Mutating a nanobody against a polyketide cyclase/dehydrase

The target was a polyketide cyclase/dehydrase from Pseudomonadota: MLAFPVGCSRAKLAFRNPRLLRQQGKIMWTHEESIETSAAPARIWQLFADVQGWKKWNKGIDNIQIHGPFSDGTTFTMQPPGEDVFTTTLIDVRENQGFTDETIIDGTRVLVHHKIVPLASGGSKIIYSTEITGPAAADFGPMVTADFPDVLSALKNIAELS

The starting nanobody, numbered sequentially along its chain, was: EVQLVESGGGLVQPGRSLTLSCAASGFTLGDYFAGWYRQAPGKQRELVAAIKGGSKKYADSVKGRFTISRDNAKNSIYLQMNSLRPEDTALYYCALIAPSSDDPRGELKLYWGQGTQVTVSS

Predicted starting complex, target first:
Amino acid sequence: MLAFPVGCSRAKLAFRNPRLLRQQGKIMWTHEESIETSAAPARIWQLFADVQGWKKWNKGIDNIQIHGPFSDGTTFTMQPPGEDVFTTTLIDVRENQGFTDETIIDGTRVLVHHKIVPLASGGSKIIYSTEITGPAAADFGPMVTADFPDVLSALKNIAELS
Amino acid sequence: EVQLVESGGGLVQPGRSLTLSCAASGFTLGDYFAGWYRQAPGKQRELVAAIKGGSKKYADSVKGRFTISRDNAKNSIYLQMNSLRPEDTALYYCALIAPSSDDPRGELKLYWGQGTQVTVSS
């Protein structure tokens, strides 16, 4: 939130305190987006845990492979045609509640938290949030989170088809 | 070695159009995050438009006027800028997040072009 989200006149976002993590010389960039769905938490979890199936609803994913169970420490790789692979690691996997993935960009740790919050209606609130620590965070944070609205909308759509 | 080279900047009158191009070399663009940033004098660099796969995002100040696109056959991304305003005057940078061939871990890097100047004035 400390980073300056692009185009924010309509995004009068209720952000957490953007200066929270300047301790010890760290610069922290955060961003959060969410969507509500009638789909139950278990259905959202089912879609999260099926990594090979992500390409069916996440149009930003072409080629993805998970290298083990959907649990802490498991990696998955994405390899666009003709490119080197890059690796993302699962951390903090909590069944029916969410997971976090970790990617390294320019030596900087990028975390994306994917949370499932039950609603009283029986549906779910899905929250994607990002934490980036380092001096270049404000430069690439807006770009790596740019597709969150489309990804969340697509997840809602496929979750509601069953 | 990944290189991004912008072109298409220049001096234009308000209300006119420009197309910026960013040619990538040393790397095939594919579906990685790519985007256009701009920096006006005395201001912080800001994201103007981003593209990943089929998803596009725009700064509110340019929505409806600017369009980002990618042509994988030409290994290039573009920014079509219509209805230009003096406030759009800035140095425009292409950016790409992609793996580095020099990194054996396959970690991602943020790459920048040199920038191309767009000046909108009468």
């Amino acid at each position: 939130m400390l980073a300056f989200p692009v185009g924010c006149s309509r995004a009068k976002l209720a952000f957490r305190n953007p200066r929270l993590l300047r301790q010890q010389g760290k610069i922290m960039w955060t961003h959060e987006e969410s969507i509500e769905t009638s789909a139950a938490p278990a259905r959202i979890w089912q879609l999260f845990a099926d990594v090979q199936g992500w390409k069916k609803w996440n149009k930003g994913i072409d080629n993805i492979q998970i290298h083990g169970p959907f649990s802490d420490g498991t990696t998955f790789t994405m390899q666009p045609p003709g490119e080197d692979v890059f690796t993302t690691t699962l951390i903090d996997v909590r069944e029916n509640q969410g997971f976090t993935d970790e990617t390294i960009i320019d030596g900087t740790r990028v975390l994306v938290h994917h949370k499932i919050v039950p609603l009283a209606s029986g549906g779910s609130k899905i929250i994607y949030s990002t934490e980036i620590t380092g001096p270049a965070a404000a430069d690439f944070g807006p770009m790596v989170t740019a597709d969150f609205p489309d990804v969340l909308s697509a997840l809602k759509n496929i979750a509601e088809l069953s | 070695e990944v290189q991004l080279v912008e072109s298409g900047g220049g001096l234009v009158q308000p209300g006119r159009s420009l197309t910026l191009s960013c040619a990538a070399s040393g790397f095939t663009l594919g579906d990685y995050f790519a985007g256009w940033y701009r920096q006006a004098p005395g201001k912080q660099r800001e994201l103007v438009a981003a593209i990943k796969g089929g998803s596009k995002k725009y700064a509110d100040s340019v929505k409806g006027r600017f369009t980002i696109s990618r042509d994988n056959a030409k290994n290039s991304i573009y920014l079509q800028m219509n209805s230009l305003r003096p406030e759009d005057t800035a140095l425009y940078y292409c950016a790409l997040i992609a793996p580095s061939s020099d990194d054996p871990r396959g970690e991602l890097k943020l790459y920048w072009g040199q920038g191309t100047q767009v000046t909108v004035s009468s």

Nothing was measured, and all structures and effects on binding were computed predictions.

Against the target, the first round's F33→V/L96→M made for a worse predicted binder. F33 had rested against target M143, V144 and D147, whereas valine reached only M143, which the new M96 merely grazed. The nanobody also shifted on the target, and the starting design remained the parent sequence.

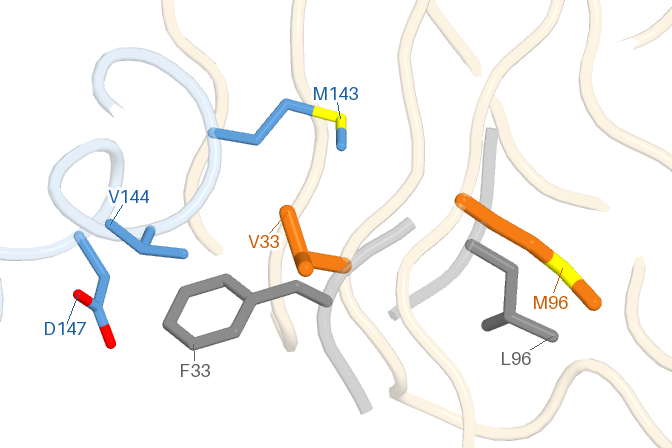
F33→V/L96→M beside target M143, V144 and D147, with old side chains gray, new ones orange and target residues blue. Throughout, dashed lines are the polar contacts of just the one model drawn; the discussion ignores those that don't recur across predictions.

The binder with S101→H/D102→G was a stronger predicted hit than the parent sequence and replaced it. Both the histidine and the glycine backbone hydrogen-bonded to target D84, which serine had only brushed. Removing a negative charge near this acidic loop may also have helped.

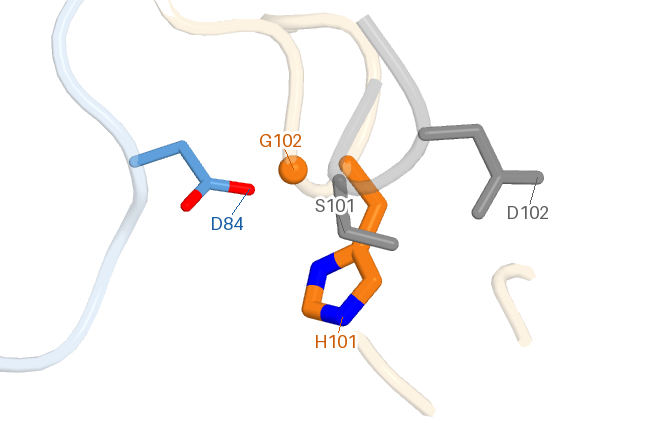
S101→H/D102→G beside target D84.

For the I97→L/H101→P variant, the predicted strength of binding shrank, and it was dropped. Leucine kept isoleucine's contact with target I105 but lost M143. Proline, which cannot donate a hydrogen bond, gave up the one to target D84.

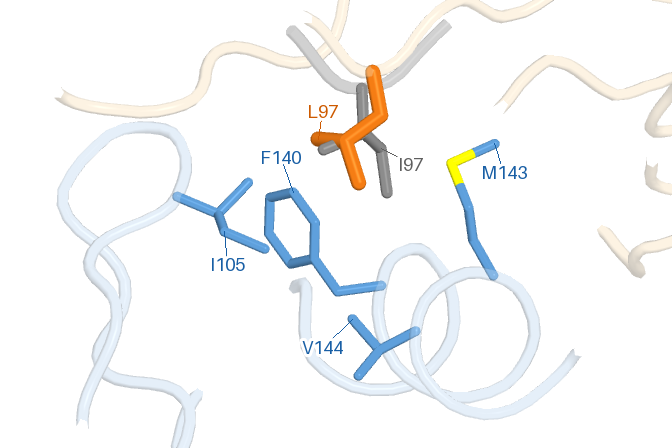
I97→L among target I105, F140, M143 and V144.

In the fourth round, A95→N/I97→F made for a far worse predicted binder and was discarded. I97 had fitted against target I105 and M143, with A95 just reaching the methionine. The variant could not be placed reliably, so crowding or misplaced polarity at this hydrophobic patch remained conjecture.

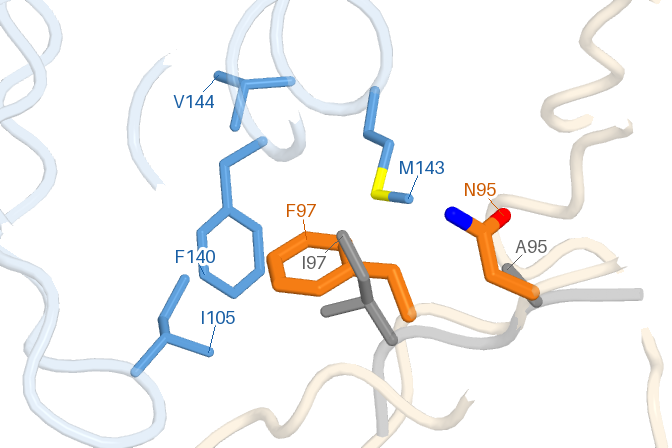
A95→N/I97→F near target I105, F140, M143 and V144.

The binder with F33→E/G106→Y was a far weaker predicted hit than the parent sequence, which stood. No reliable arrangement emerged to explain why. Glutamate may have been repelled by target D147, while tyrosine may have disrupted the backbone pairing between the binder's glycine and target T87.

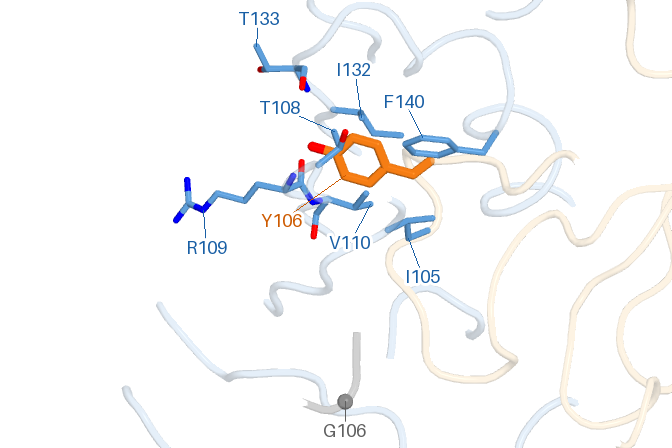
G106→Y laid onto the earlier design's pose, near target I105, T108, V110 and F140.

For the D31→N/H101→R variant, the predicted strength of binding grew, and it became the parent sequence. D31 had faced a like charge in target D62, whereas neutral asparagine lay against that residue and hydrogen-bonded to it. Arginine formed salt bridges with target E83 and D84, although the binder's G102 lost its bond. Either mutation could have accounted for the gain.

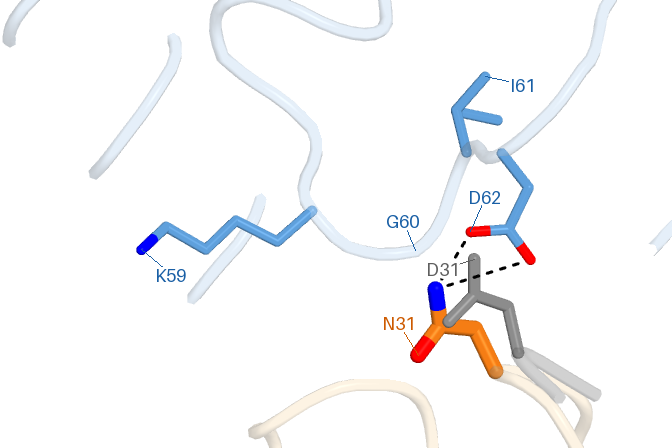
D31→N beside target K59, G60, I61 and D62.

Against the target, F27→W/T28→V made for an essentially unchanged binder in the predictions and was not adopted. Tryptophan leaned on target E83 as phenylalanine had. Valine lost threonine's hydrogen bonds to that glutamate, suggesting that they were dispensable.

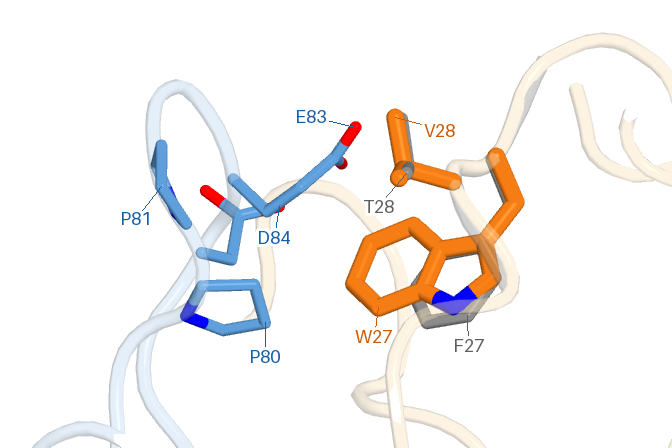
F27→W/T28→V near target P80, P81, E83 and D84.

The binder with P99→K/K109→N was a weaker predicted hit and was set aside. Lysine traded proline's packing against target D84 and F86 for a hydrogen bond to the V85 backbone, while binder position 109 stayed peripheral. Elsewhere, N31 let go of target D62 and R101 of target E83, which may have outweighed the new contacts.

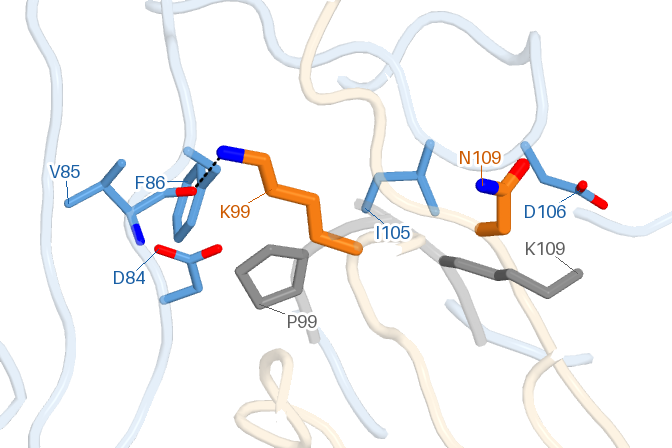
P99→K/K109→N with target D84, V85, F86, I105 and D106.

For the K57→V/A95→V variant, predicted binding weakened, so the parent sequence stayed. V57 added target D147 to lysine's contact with A146, and V95 pressed on target M143, which alanine had only grazed. The nanobody moved, however, and S55 lost its hold on target D147 and D150. Closer local packing apparently came at a cost elsewhere.

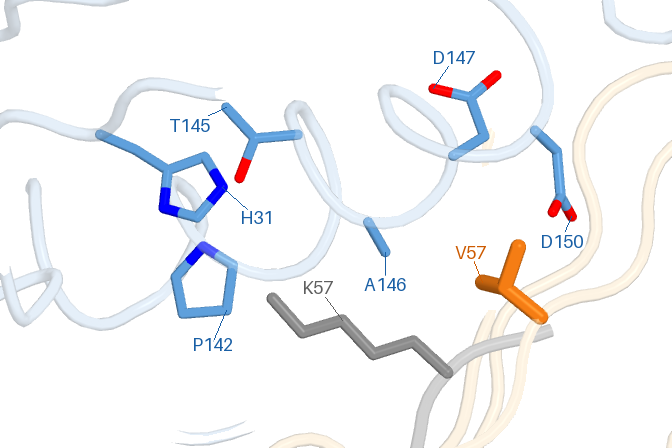
K57→V near target P142, A146, D147 and D150.

In the tenth round, R101→K/K109→Q made for a binder of about the same predicted strength and was not kept. Lysine scarcely reached target E83 and D84, and position 109 still only skimmed target I105 and D106. Arginine's salt bridges thus seemed to contribute little.

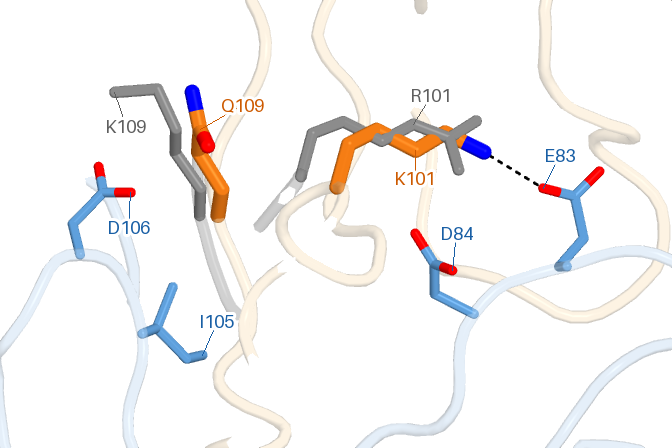
R101→K/K109→Q with target E83, D84, I105 and D106.

The binder with N31→S/L108→I was a far weaker predicted hit than the parent sequence and was discarded. Serine bonded to the backbone of target P81 in place of asparagine's partner, D62. Isoleucine, which branches closer to the main chain than leucine, lost the packing with target T103 and the backbone bond to I104. R101's salt bridges also vanished, and no single loss could be blamed.

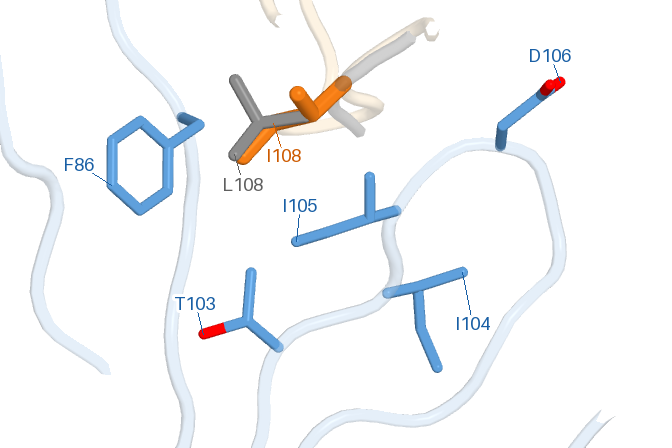
L108→I among target F86, T103, I104, I105 and D106.

For the F27→W/P99→E variant, the predicted strength of binding fell steeply, and the parent sequence stood. Glutamate lost proline's contact with target F86 and brought a like charge up to D84. W27 had no lasting partner, and N31 parted from target D62. Because F27→W had been tolerated in an earlier pairing, the glutamate was the likelier cause.

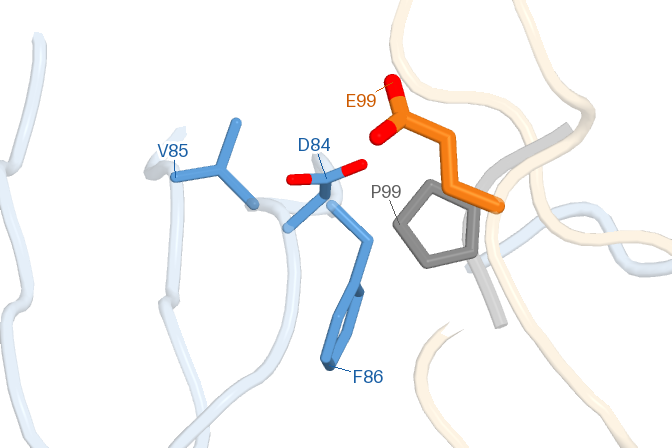
P99→E beside target D84, V85 and F86.

Against the target, Y32→F/R101→S made for much the same predicted binder and was not carried forward. Phenylalanine retained tyrosine's contact with target F86 but not P80. Serine gave up the salt bridges to target E83 and D84, again suggesting that arginine was optional.

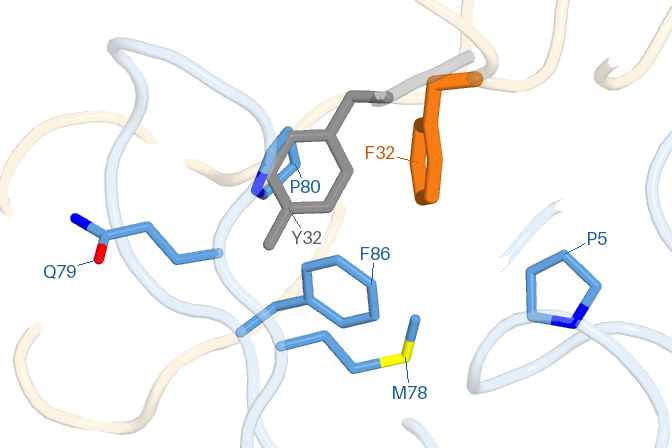
Y32→F near target M78, Q79, P80 and F86.

The binder with Y32→V/I97→L was a predicted hit comparable to the parent sequence, which was retained. Valine held target P80 but lost F86, and leucine again held target I105 but lost M143. This tolerance hinted that H101→P had caused the third round's decline, although the backgrounds differed.

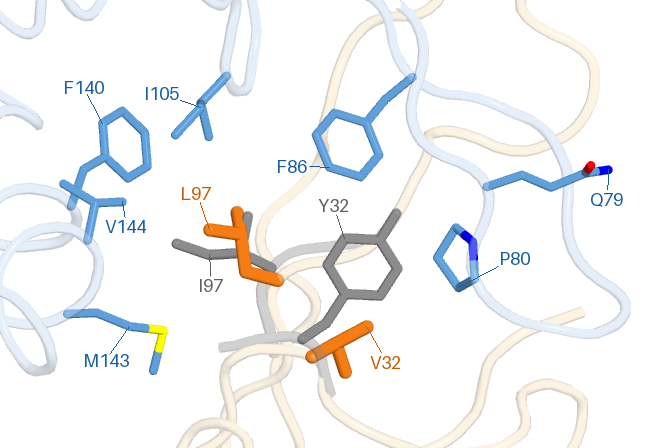
Y32→V/I97→L with target P80, F86, I105 and M143.

For the N31→D/R101→T variant, the computed strength of binding shrank, and it was dropped. Aspartate lost the hydrogen bond to target D62 and only brushed K59 and G60, while threonine made no salt bridges. Since lysine and serine had been tolerated at binder position 101, the restored negative charge at 31 was the more plausible cause.

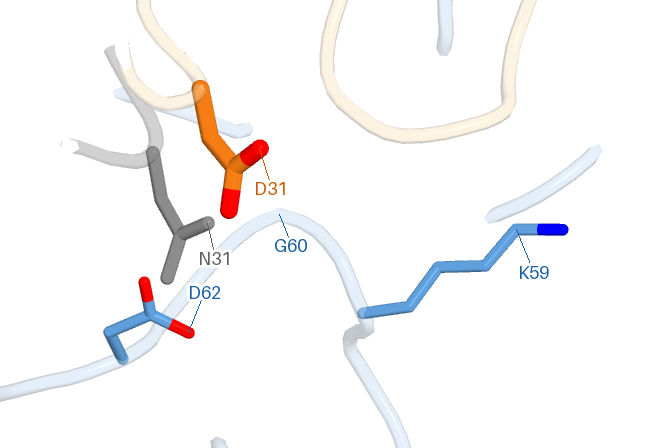
N31→D beside target K59, G60 and D62.

In the sixteenth round, P99→R/L108→W left predicted binding about unchanged and was not adopted. Arginine kept proline's contact with target F86 and bonded to the V85 backbone. Tryptophan preserved leucine's contacts with target F86, I105 and D106 but not T103 or I104. The nanobody shifted and N31 left target D62, but new contacts by its Y32 and K52 may have compensated.

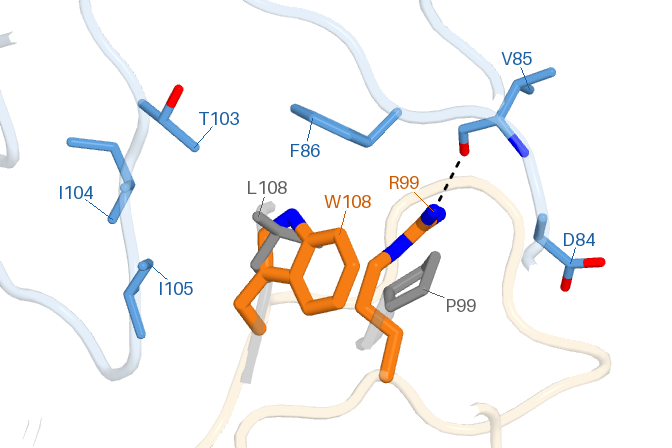
P99→R/L108→W among target D84, V85, F86, T103, I104 and I105.

The binder with F33→P/S100→I was a stronger predicted hit and became the parent sequence. Proline kept the ring's contact with target M143 but lost V144, and isoleucine had no lasting partner where serine had grazed target D84. These contacts did not explain the gain. It may have been indirect, since Y32 now met target E83, K52 bonded to the backbone of target V144, and A95 settled against target M143.

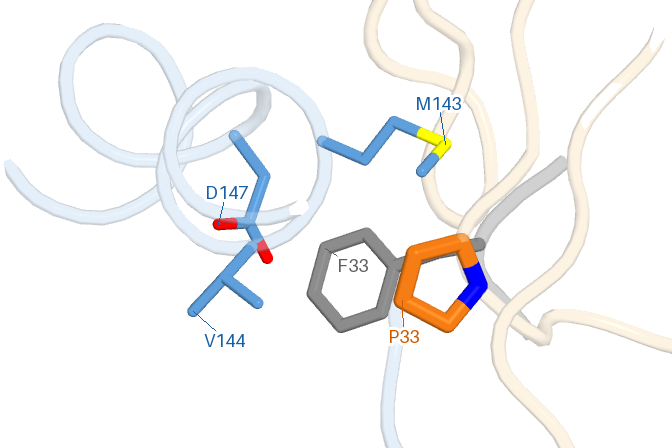
F33→P beside target M143, V144 and D147.

For the T28→E/Y32→F variant, the predicted strength of binding persisted, and the parent sequence was kept. Glutamate lost threonine's hydrogen bonds to target E83. Phenylalanine still lay against target P80 and F86 but lost tyrosine's contact with E83 and its bond to the D84 backbone. These polar contacts appeared to matter little.

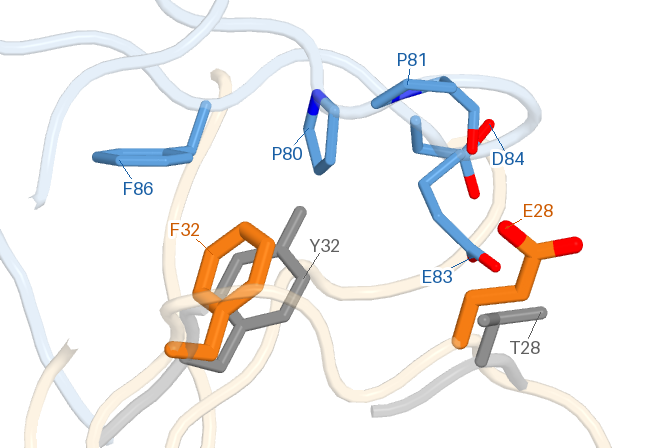
T28→E/Y32→F near target P80, P81, E83, D84 and F86.

The best design overall carried D31→N/F33→P/S100→I/S101→R/D102→G and was predicted to bind far better than the start, with a confidently modelled interface: EVQLVESGGGLVQPGRSLTLSCAASGFTLGNYPAGWYRQAPGKQRELVAAIKGGSKKYADSVKGRFTISRDNAKNSIYLQMNSLRPEDTALYYCALIAPIRGDPRGELKLYWGQGTQVTVSS

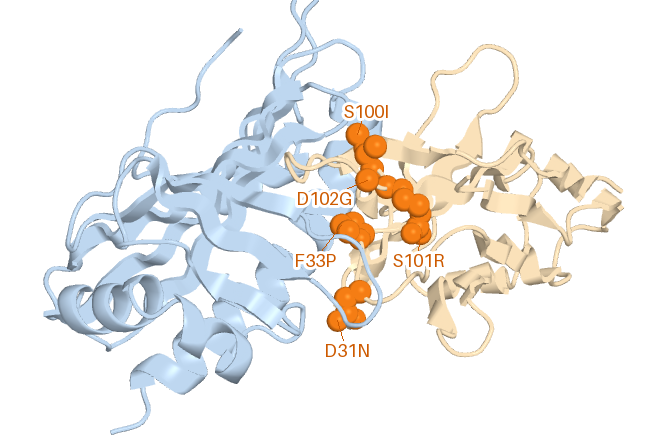
The final complex, with the target pale blue, the binder pale orange and side chains that differ from the start as orange spheres.

The predictions favored a binder that covered the target's hydrophobic residues while accommodating the acids around them. Binder P33, Y37, A50, A95 and I97 gathered around target M143, with a small residue preferred at 95 and an aliphatic one at 97. L108 lay against target F86, T103 and I105, and the backbones of G106, L108 and L110 bonded to the target. R45 and K52 supplied positive charges for target D139 and D147, and S55 a hydrogen bond for target D150, although those binder positions were never varied.

Near the target's acidic loops, the predictions favored neutral asparagine at binder position 31, proline at 99 and glycine at 102, while 28, 32 and 101 accepted several side chains. They disfavored designs with an acid at 31, 33 or 99, proline at 101, or an aromatic ring at 97 or 106. Because every round paired two mutations, each of these preferences remained an inference.